# Side-chain edits in a minibinder against TTHA0372

The target, the UPF0102 protein TTHA0372 from Thermaceae, has the sequence: MGALRGRWAEEEALRFLLGKGYRLLWRNRRTPFGEVDLFMEKDGVYVVVEVKQRASARFGAPLEAITPGKVRRLLQSARFLLGRDDLPVRLEAVLVHGTPKDFRLEHLVLEL

The starting design, an 86-residue minibinder, has the sequence: MKLNMKQAAILGYNLYRADSKYPGFFREFSEKQGFSDEDIETFKNFLDFFKENPDEFPPEGEPLEFSSREEALDQLSDLLDELLNQ

Folding the sequences together gives this model.
């Protein structure tokens, strides 16, 4: 996620999730395992949300999937931020397609 | 290695401090303890993180103090054993 491009996309993702009843705990938190874009809570469950920005669908099929390695690092980051390993954590992504003037959001659950 | 995240952060912070004081400390300690490649990666992440964020996540308790490289190796080994036996 680029700093300037990710800022608008992240703001839209945050607004979207807040509208769905998520509560923001932290954003852009650094950990030994990477940076967590949005760390949120919904219905008593902690949620790590990765925000991915794509310029346009006209660039063809997305190649940048969230890999199993990234999923593991996001989970490690959540455990670091919580200071414990025994709490349920859900991993989600918000894909922001397009530009600030013309964008669409796709909301995904990353792990079962 | 079976440390929970809090225990790993405690060990990682003290490894960072020893490595900052004694060049090559982390490599020597890792070899003596037989760290797996995964363990080495994990604690390198902690060392890099604490180097850039020295005050952001201090572990609980008093940081270890070292009067020599040999003492640091012994103290970190004792700390690891203590953490693994919790």
């Amino acid at each position: 996620m680029g700093a300037l491009r990710g800022r608008w996309a992240e703001e839209e993702a945050l607004r979207f999730l807040l509208g769905k009843g998520y509560r923001l705990l932290w954003r852009n938190r650094r950990t030994p395992f990477g940076e967590v874009d949005l760390f949120m809570e919904k219905d008593g469950v902690y949620v790590v949300v990765e925000v991915k920005q794509r310029a346009s669908a006209r660039f063809g099929a997305p190649l940048e999937a969230i890999t199993p390695g990234k999923v593991r690092r996001l989970l490690q980051s959540a455990r670091f931020l919580l200071g414990r390993d025994d709490l349920p954590v859900r991993l989600e992504a918000v894909l922001v397609h397009g530009t600030p003037k013309d964008f669409r959001l796709e909301h995904l659950v990353l792990e079962l | 290695m079976k440390l929970n995240m809090k225990q790993a952060a405690i060990l990682g912070y003290n490894l960072y401090r020893a490595d900052s004081k004694y060049p090559g400390f982390f490599r020597e300690f890792s070899e003596k303890q037989g760290f797996s490649d995964e363990d080495i990666e994990t604690f390198k992440n902690f060392l890099d993180f604490f180097k850039e964020n020295p005050d952001e996540f201090p572990p609980e308790g008093e940081p270890l103090e070292f009067s020599s490289r040999e003492e640091a190796l012994d103290q970190l080994s004792d700390l690891l054993d203590e953490l693994l036996n919790q």

The site spans the target's strand residues W26, R29, R30 and T31, loop residues P32, F33, G83 and D85, and helical residues R72, Q76, R79, F80 and L81. The binder initially meets it with M5 in helix 1, with N45, F46 and F49 in helix 3, and with F57 in a loop.

All structures and binding effects described here are computed, not measured. Each variant carries edits to the binder and is compared with its parent, the best design up to that point.

## E71D

Binder E71, in helix 4, makes no lasting contact with the target. For E71D, the predicted binding verdict is neutral, and the parent stays. Aspartate keeps the charge on a shorter side chain and likewise remains clear of the interface.

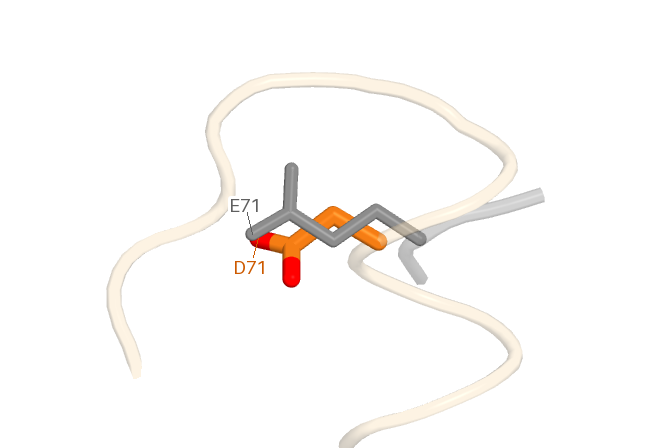
E71D is shown with the old side chain gray and the new one orange; target residues, blue in these close-ups, are too distant to appear. Here and below, any dashes link polar atoms that lie close in one sampled model; the text counts only contacts that most of the models share.

## A8Q

Binder A8, in helix 1, also lacks a consistent contact. Compared with the parent, A8Q produces equivalent predicted binding and is not kept. The longer glutamine just reaches target F33, probably too lightly to matter.

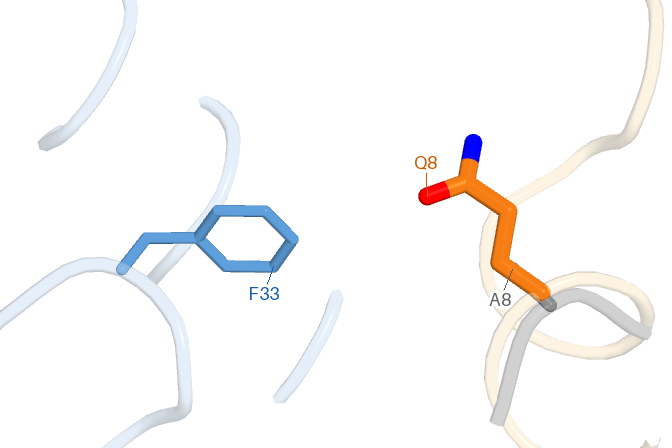
A8Q is shown with target F33.

## F46Y and E56N

Binder F46, in helix 3, rests against target P32, F33 and F80, while loop residue E56 has no regular partner. Together, F46Y and E56N are predicted to strongly disfavor complex formation and are discarded. No reliable binding pose emerges. Burying a tyrosine hydroxyl among nonpolar rings could be costly, although the lost charge at 56 may also contribute.

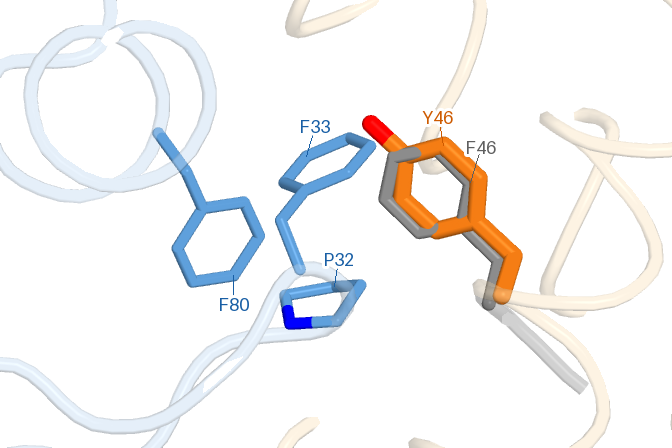
F46Y is shown with target P32, F33 and F80.

## N45H

Binder N45, in helix 3, lies against target P32. The computed verdict on N45H is neutral, so asparagine remains. Histidine hydrogen-bonds to the backbone of target P32 and contacts both P32 and F33. The cost of stripping water from its polar ring may offset these additions.

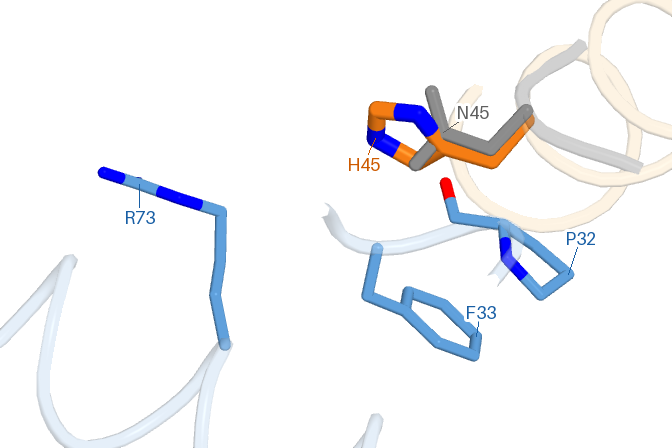
N45H is shown with target P32, F33 and R73.

## N4F

Binder N4, in the loop before helix 1, grazes target D85. N4F gives about the same predicted binding as the parent and is set aside. The ring makes fuller contact with target D85, but a charged carboxylate offers it little hydrophobic reward.

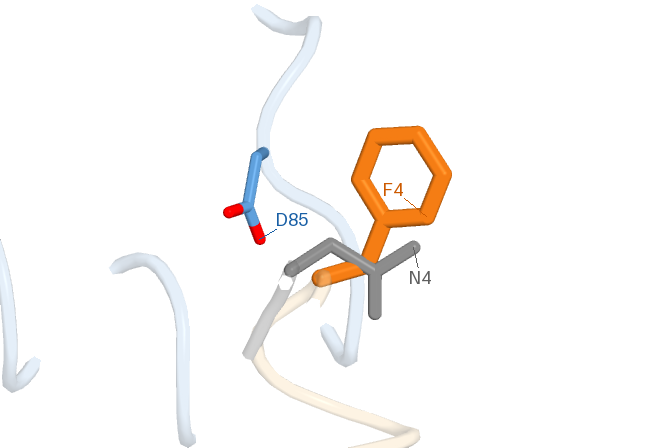
N4F is shown with target D85.

## K6Y and E56D

Binder K6, in helix 1, brushes target G83, and E56 has no settled contact. K6Y with E56D is expected to hinder complex formation severely, and the parent stands. The binder has no dependable placement. A rigid ring may fit beside the target loop less well than flexible lysine, but the shortened acid at 56 could equally be responsible.

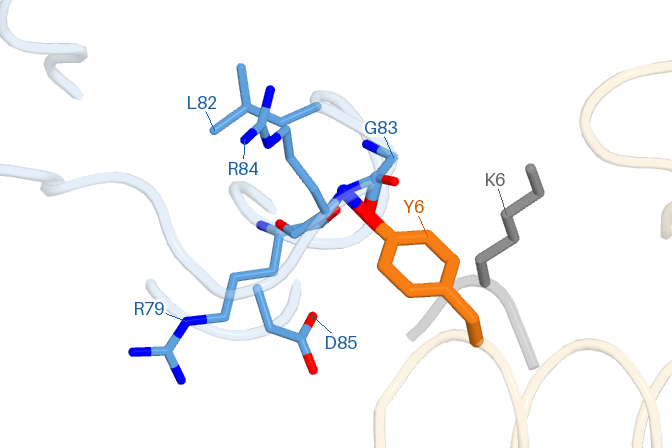
K6Y is shown with target R79, L82, G83, R84 and D85.

## N4T and E70Q

Binder N4 lightly touches target D85, while E70, in helix 4, lies away from the interface. The predicted verdict on N4T with E70Q is favorable, and this variant becomes the parent. T4 still only grazes target D85 and Q70 finds no partner, so contacts do not explain the gain. Threonine might cap the start of helix 1, or removing a negative charge might help; neither edit is tested alone.

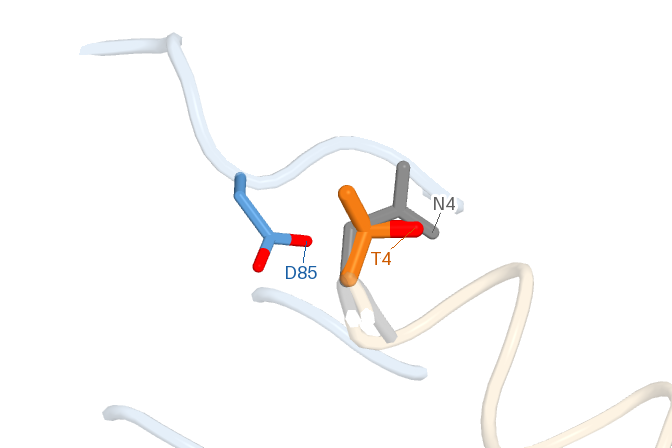
N4T is shown with target D85.

## T4V and N45E

Binder T4 skims target D85, and N45 sits against target P32. Relative to the parent, T4V with N45E produces far looser predicted binding and is dropped. The modelled arrangement becomes uncertain. Valine removes a possible helix-capping hydroxyl, though phenylalanine was tolerated here without one. Glutamate brings a charge near the nonpolar target P32 and F33, another plausible cause.

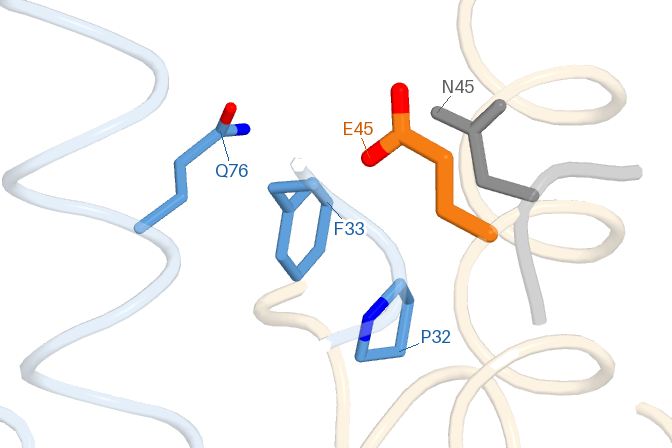
N45E is shown with target P32, F33 and Q76, the variant laid onto the earlier design's pose.

## M5F and F46L

Binder M5 contacts target F33, Q76, R79 and F80 and forms a backbone hydrogen bond with target D85. Binder F46 shares target F33 and F80 with it and also covers P32. M5F with F46L likely disfavors complex formation heavily and is not retained. No trustworthy pose is found. Both replacements are hydrophobic, which suggests that shape matters at one or both positions.

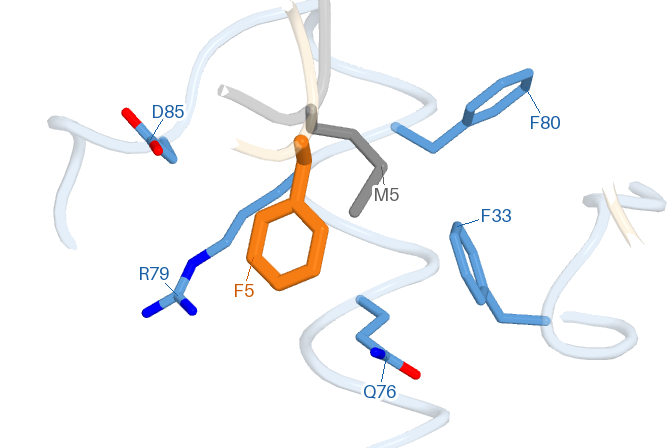
M5F is shown with target F33, Q76, R79, F80 and D85.

## F49Y and Q75Y

Binder F49, in helix 3, lies across target R30, T31, P32 and F80, whereas Q75, in helix 4, has no persistent contact. For F49Y with Q75Y, the computed verdict is strongly unfavorable, and the parent holds. The binder cannot be placed with confidence. The added hydroxyl at 49 may crowd the target strand, although an effect of Y75 on the binder's fold cannot be excluded.

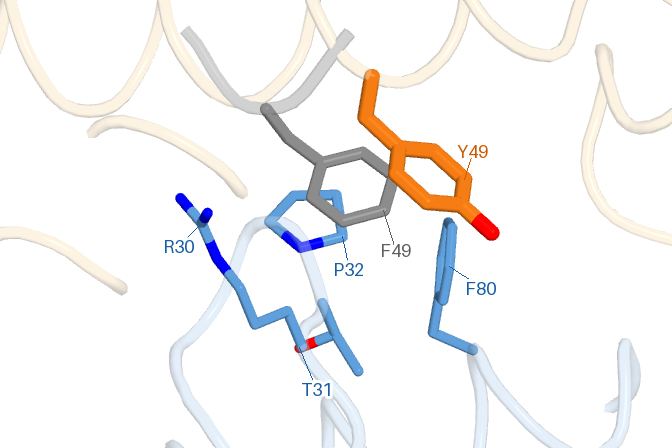
F49Y is shown with target R30, T31, P32 and F80.

## A9G and F46L

In this parent, binder A9 in helix 1 rests on target F80, which binder F46 contacts along with P32 and F33. A9G with F46L produces much weaker predicted binding and is discarded. The model settles on no reliable complex. Both edits remove nonpolar surface next to target F80, and glycine may also loosen helix 1.

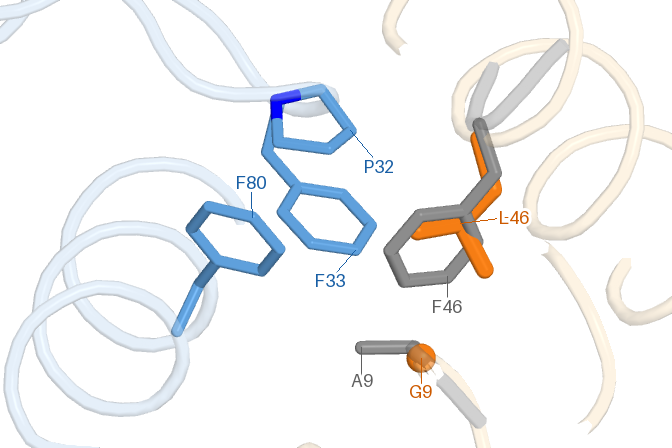
F46L and A9G are shown with target P32, F33 and F80.

## A8Q in the T4/Q70 background

Binder A8 still has no regular target partner. A8Q likely leaves complex formation unaffected and is not adopted. Glutamine again brushes target F33, consistent with a tolerant position at the rim of the interface.

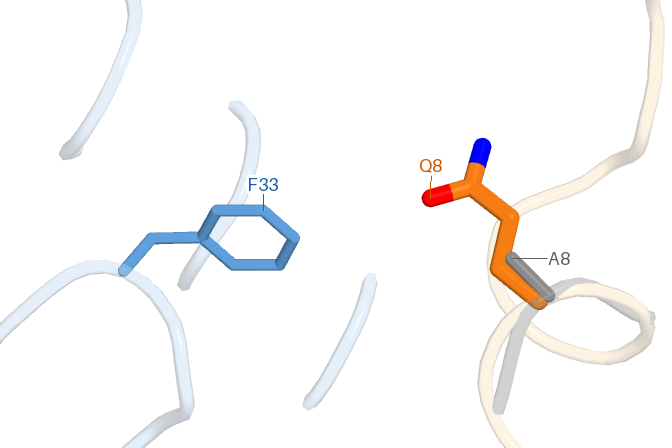
A8Q is shown beside target F33.

## N45I and F49S

Binder N45 contacts target P32, and F49 spans target R30, T31, P32 and F80. The predicted verdict on N45I with F49S is neutral, leaving the parent in place.

The pose shifts, however. Serine retains only target P32, while isoleucine meets target P32, F33 and R73. Binder E41 gains a salt bridge to target R72, and binder T42 contacts target F33 and hydrogen-bonds to target Q76. These additions may compensate for the missing ring, so the result does not show that F49 is dispensable in the original pose.

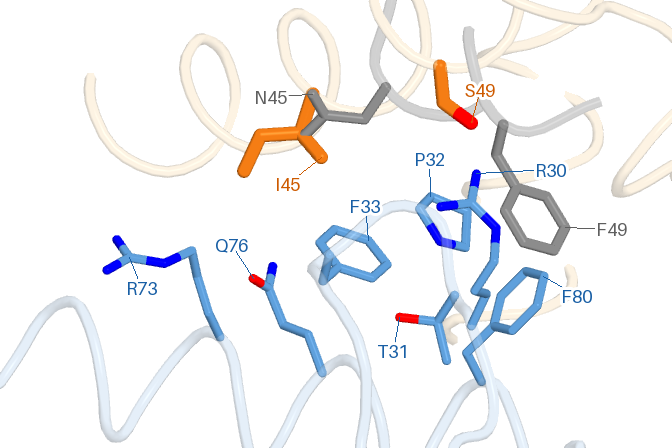
N45I and F49S are shown with target R30, T31, P32, F33, R73, Q76 and F80.

## M5N and E56A

Binder M5 nestles among target F33, Q76, R79 and F80, with its backbone bond to target D85, and binder E56 now grazes target R29. M5N with E56A gives far looser computed binding and is dropped. No convincing pose remains. Short, polar asparagine probably cannot replace methionine against the target's rings, while alanine removes a charge complementary to the arginine.

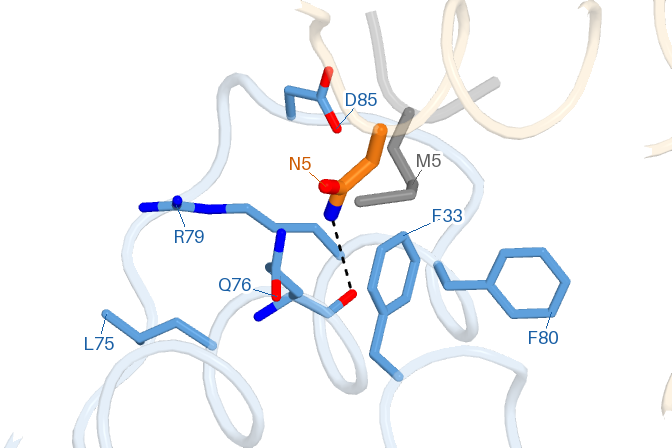
M5N is shown with target F33, L75, Q76, R79, F80 and D85.

## M5L

Here binder M5 alone changes, at its seat among target F33, Q76, R79, F80 and D85. M5L is predicted to disfavor complex formation sharply, so methionine stays. Even this conservative edit leaves the pose unresolved. The pocket seems to need a long, flexible, unbranched side chain, an inference that also fits the variants containing phenylalanine and asparagine.

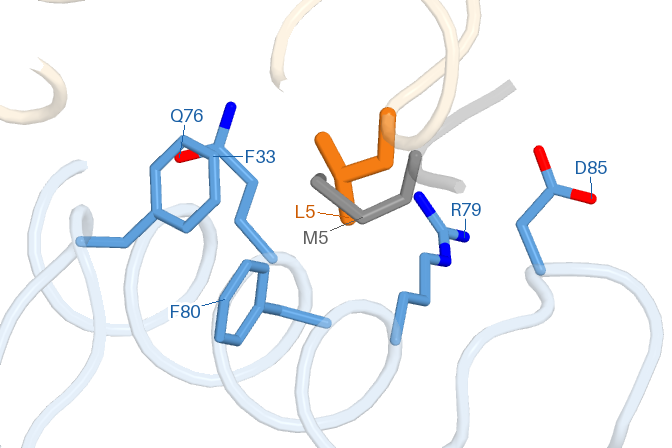
M5L is shown with target F33, Q76, R79, F80 and D85.

## N45G

Binder N45 leans against target P32. For N45G, the predicted verdict is favorable, and the variant becomes the parent. Glycine only skims target P32, but contacts appear elsewhere: binder T42 meets target F33, binder E52 forms a salt bridge with target R30, and binder F57 regains target F80. Removing the side chain may let helix 3 settle more snugly. Larger residues can be accommodated here, but none of the variants carrying them brought a predicted gain.

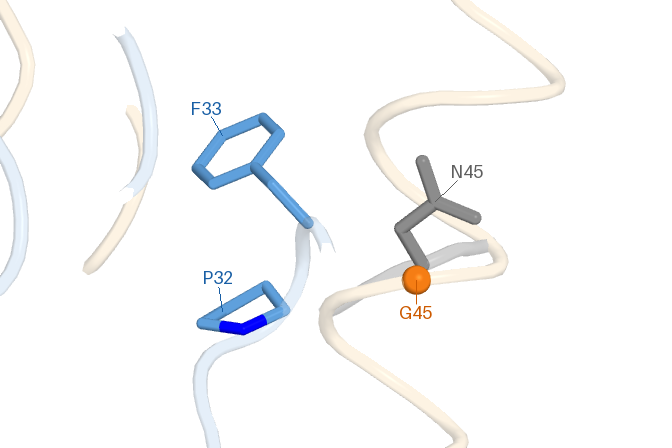
N45G is shown with target P32 and F33.

## A9N and F50Y

In the current parent, neither binder A9 in helix 1 nor F50 in helix 3 holds a consistent target contact. A9N with F50Y produces tighter predicted binding, and both edits are carried forward. N9 lightly touches target F80, and Y50 stays off the interface. So small a change in contacts does not account for the gain, which cannot be assigned to either edit.

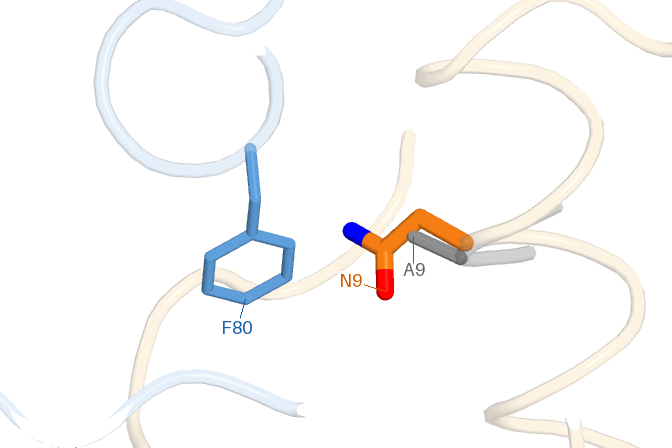
A9N is shown with target F80.

## F49L

Binder F49 covers target R30, T31, P32 and F80. F49L likely disfavors complex formation and is not kept. Leucine reaches the same residues, but neighboring binder F46 loses target F33. In this pose, the flat ring at 49 may both fill the surface better and help position its neighbor.

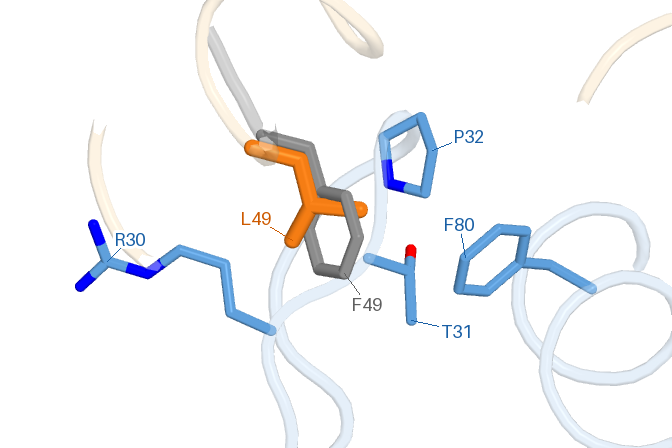
F49L is shown with target R30, T31, P32 and F80.

## E38N and F46L

Binder E38, in helix 3, grazes target R72, and F46 sits against target P32, F33 and F80. The computed verdict on E38N with F46L is strongly unfavorable, and the parent stands.

Both new residues keep their predecessors' partners. Binder E41 gains a salt bridge to target R72, and binder T42 a hydrogen bond to target Q76, but binder K6 loses target G83 and binder F49 loses target R30. Leucine may seat the binder less well than an aromatic ring does. Every variant containing F46L is predicted to fare far worse, though each carries a second edit.

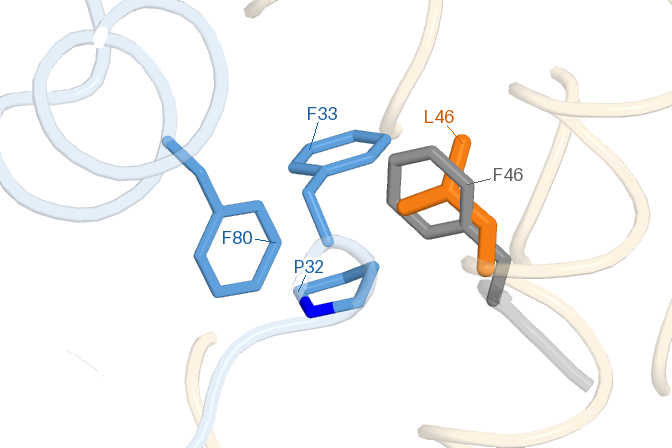
F46L is shown with target P32, F33 and F80.

## The resulting design

The best design combines N4T, A9N, N45G, F50Y and E70Q. It is predicted to bind far better than the start, with a confidently modelled interface.

Its sequence is: MKLTMKQANILGYNLYRADSKYPGFFREFSEKQGFSDEDIETFKGFLDFYKENPDEFPPEGEPLEFSSRQEALDQLSDLLDELLNQ

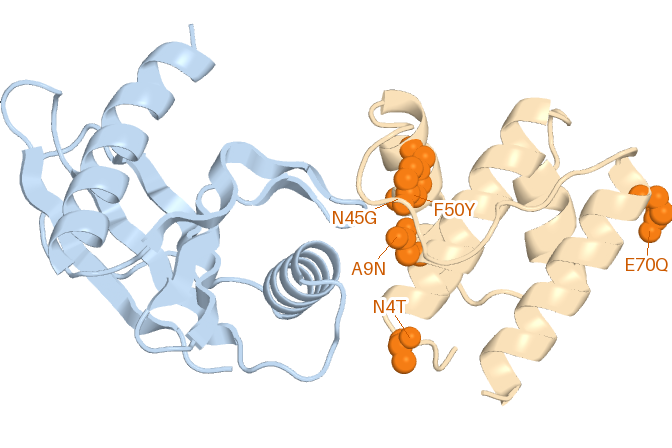
The final complex is shown with the target pale blue, the binder pale orange and the side chains that differ from the start as orange spheres.

## What the target wants from a binder

The predictions favor a hydrophobic core around target P32, F33 and F80. Binder position 5 calls for methionine, which contacts target F33, Q76, R79 and F80 while its backbone bonds to target D85. Phenylalanine is favored at binder 46, against target P32, F33 and F80, and at binder 49, across target R30 to P32 and F80. Glycine is preferred at binder 45, apparently because it leaves room beside target P32.

Around this core, binder F57 covers target W26, R29, F80 and L81, binder T42 meets target F33, and binder K6 rests against target G83. Binder E56 forms a salt bridge with target R29. Keeping that glutamate is prudent, since all variants replacing it are predicted to bind far worse, although none isolates its role. Binder positions 8 and 71 tolerate the edits tried.

The clearest edits to avoid are leucine at binder 5 or 49. Paired edits also caution against leucine at 46, tyrosine at 6, 46 or 49, and glutamate at 45. Across the series, the predictions favor preserving the shape of the core side chains, while extra contacts at the rim do not by themselves improve computed binding.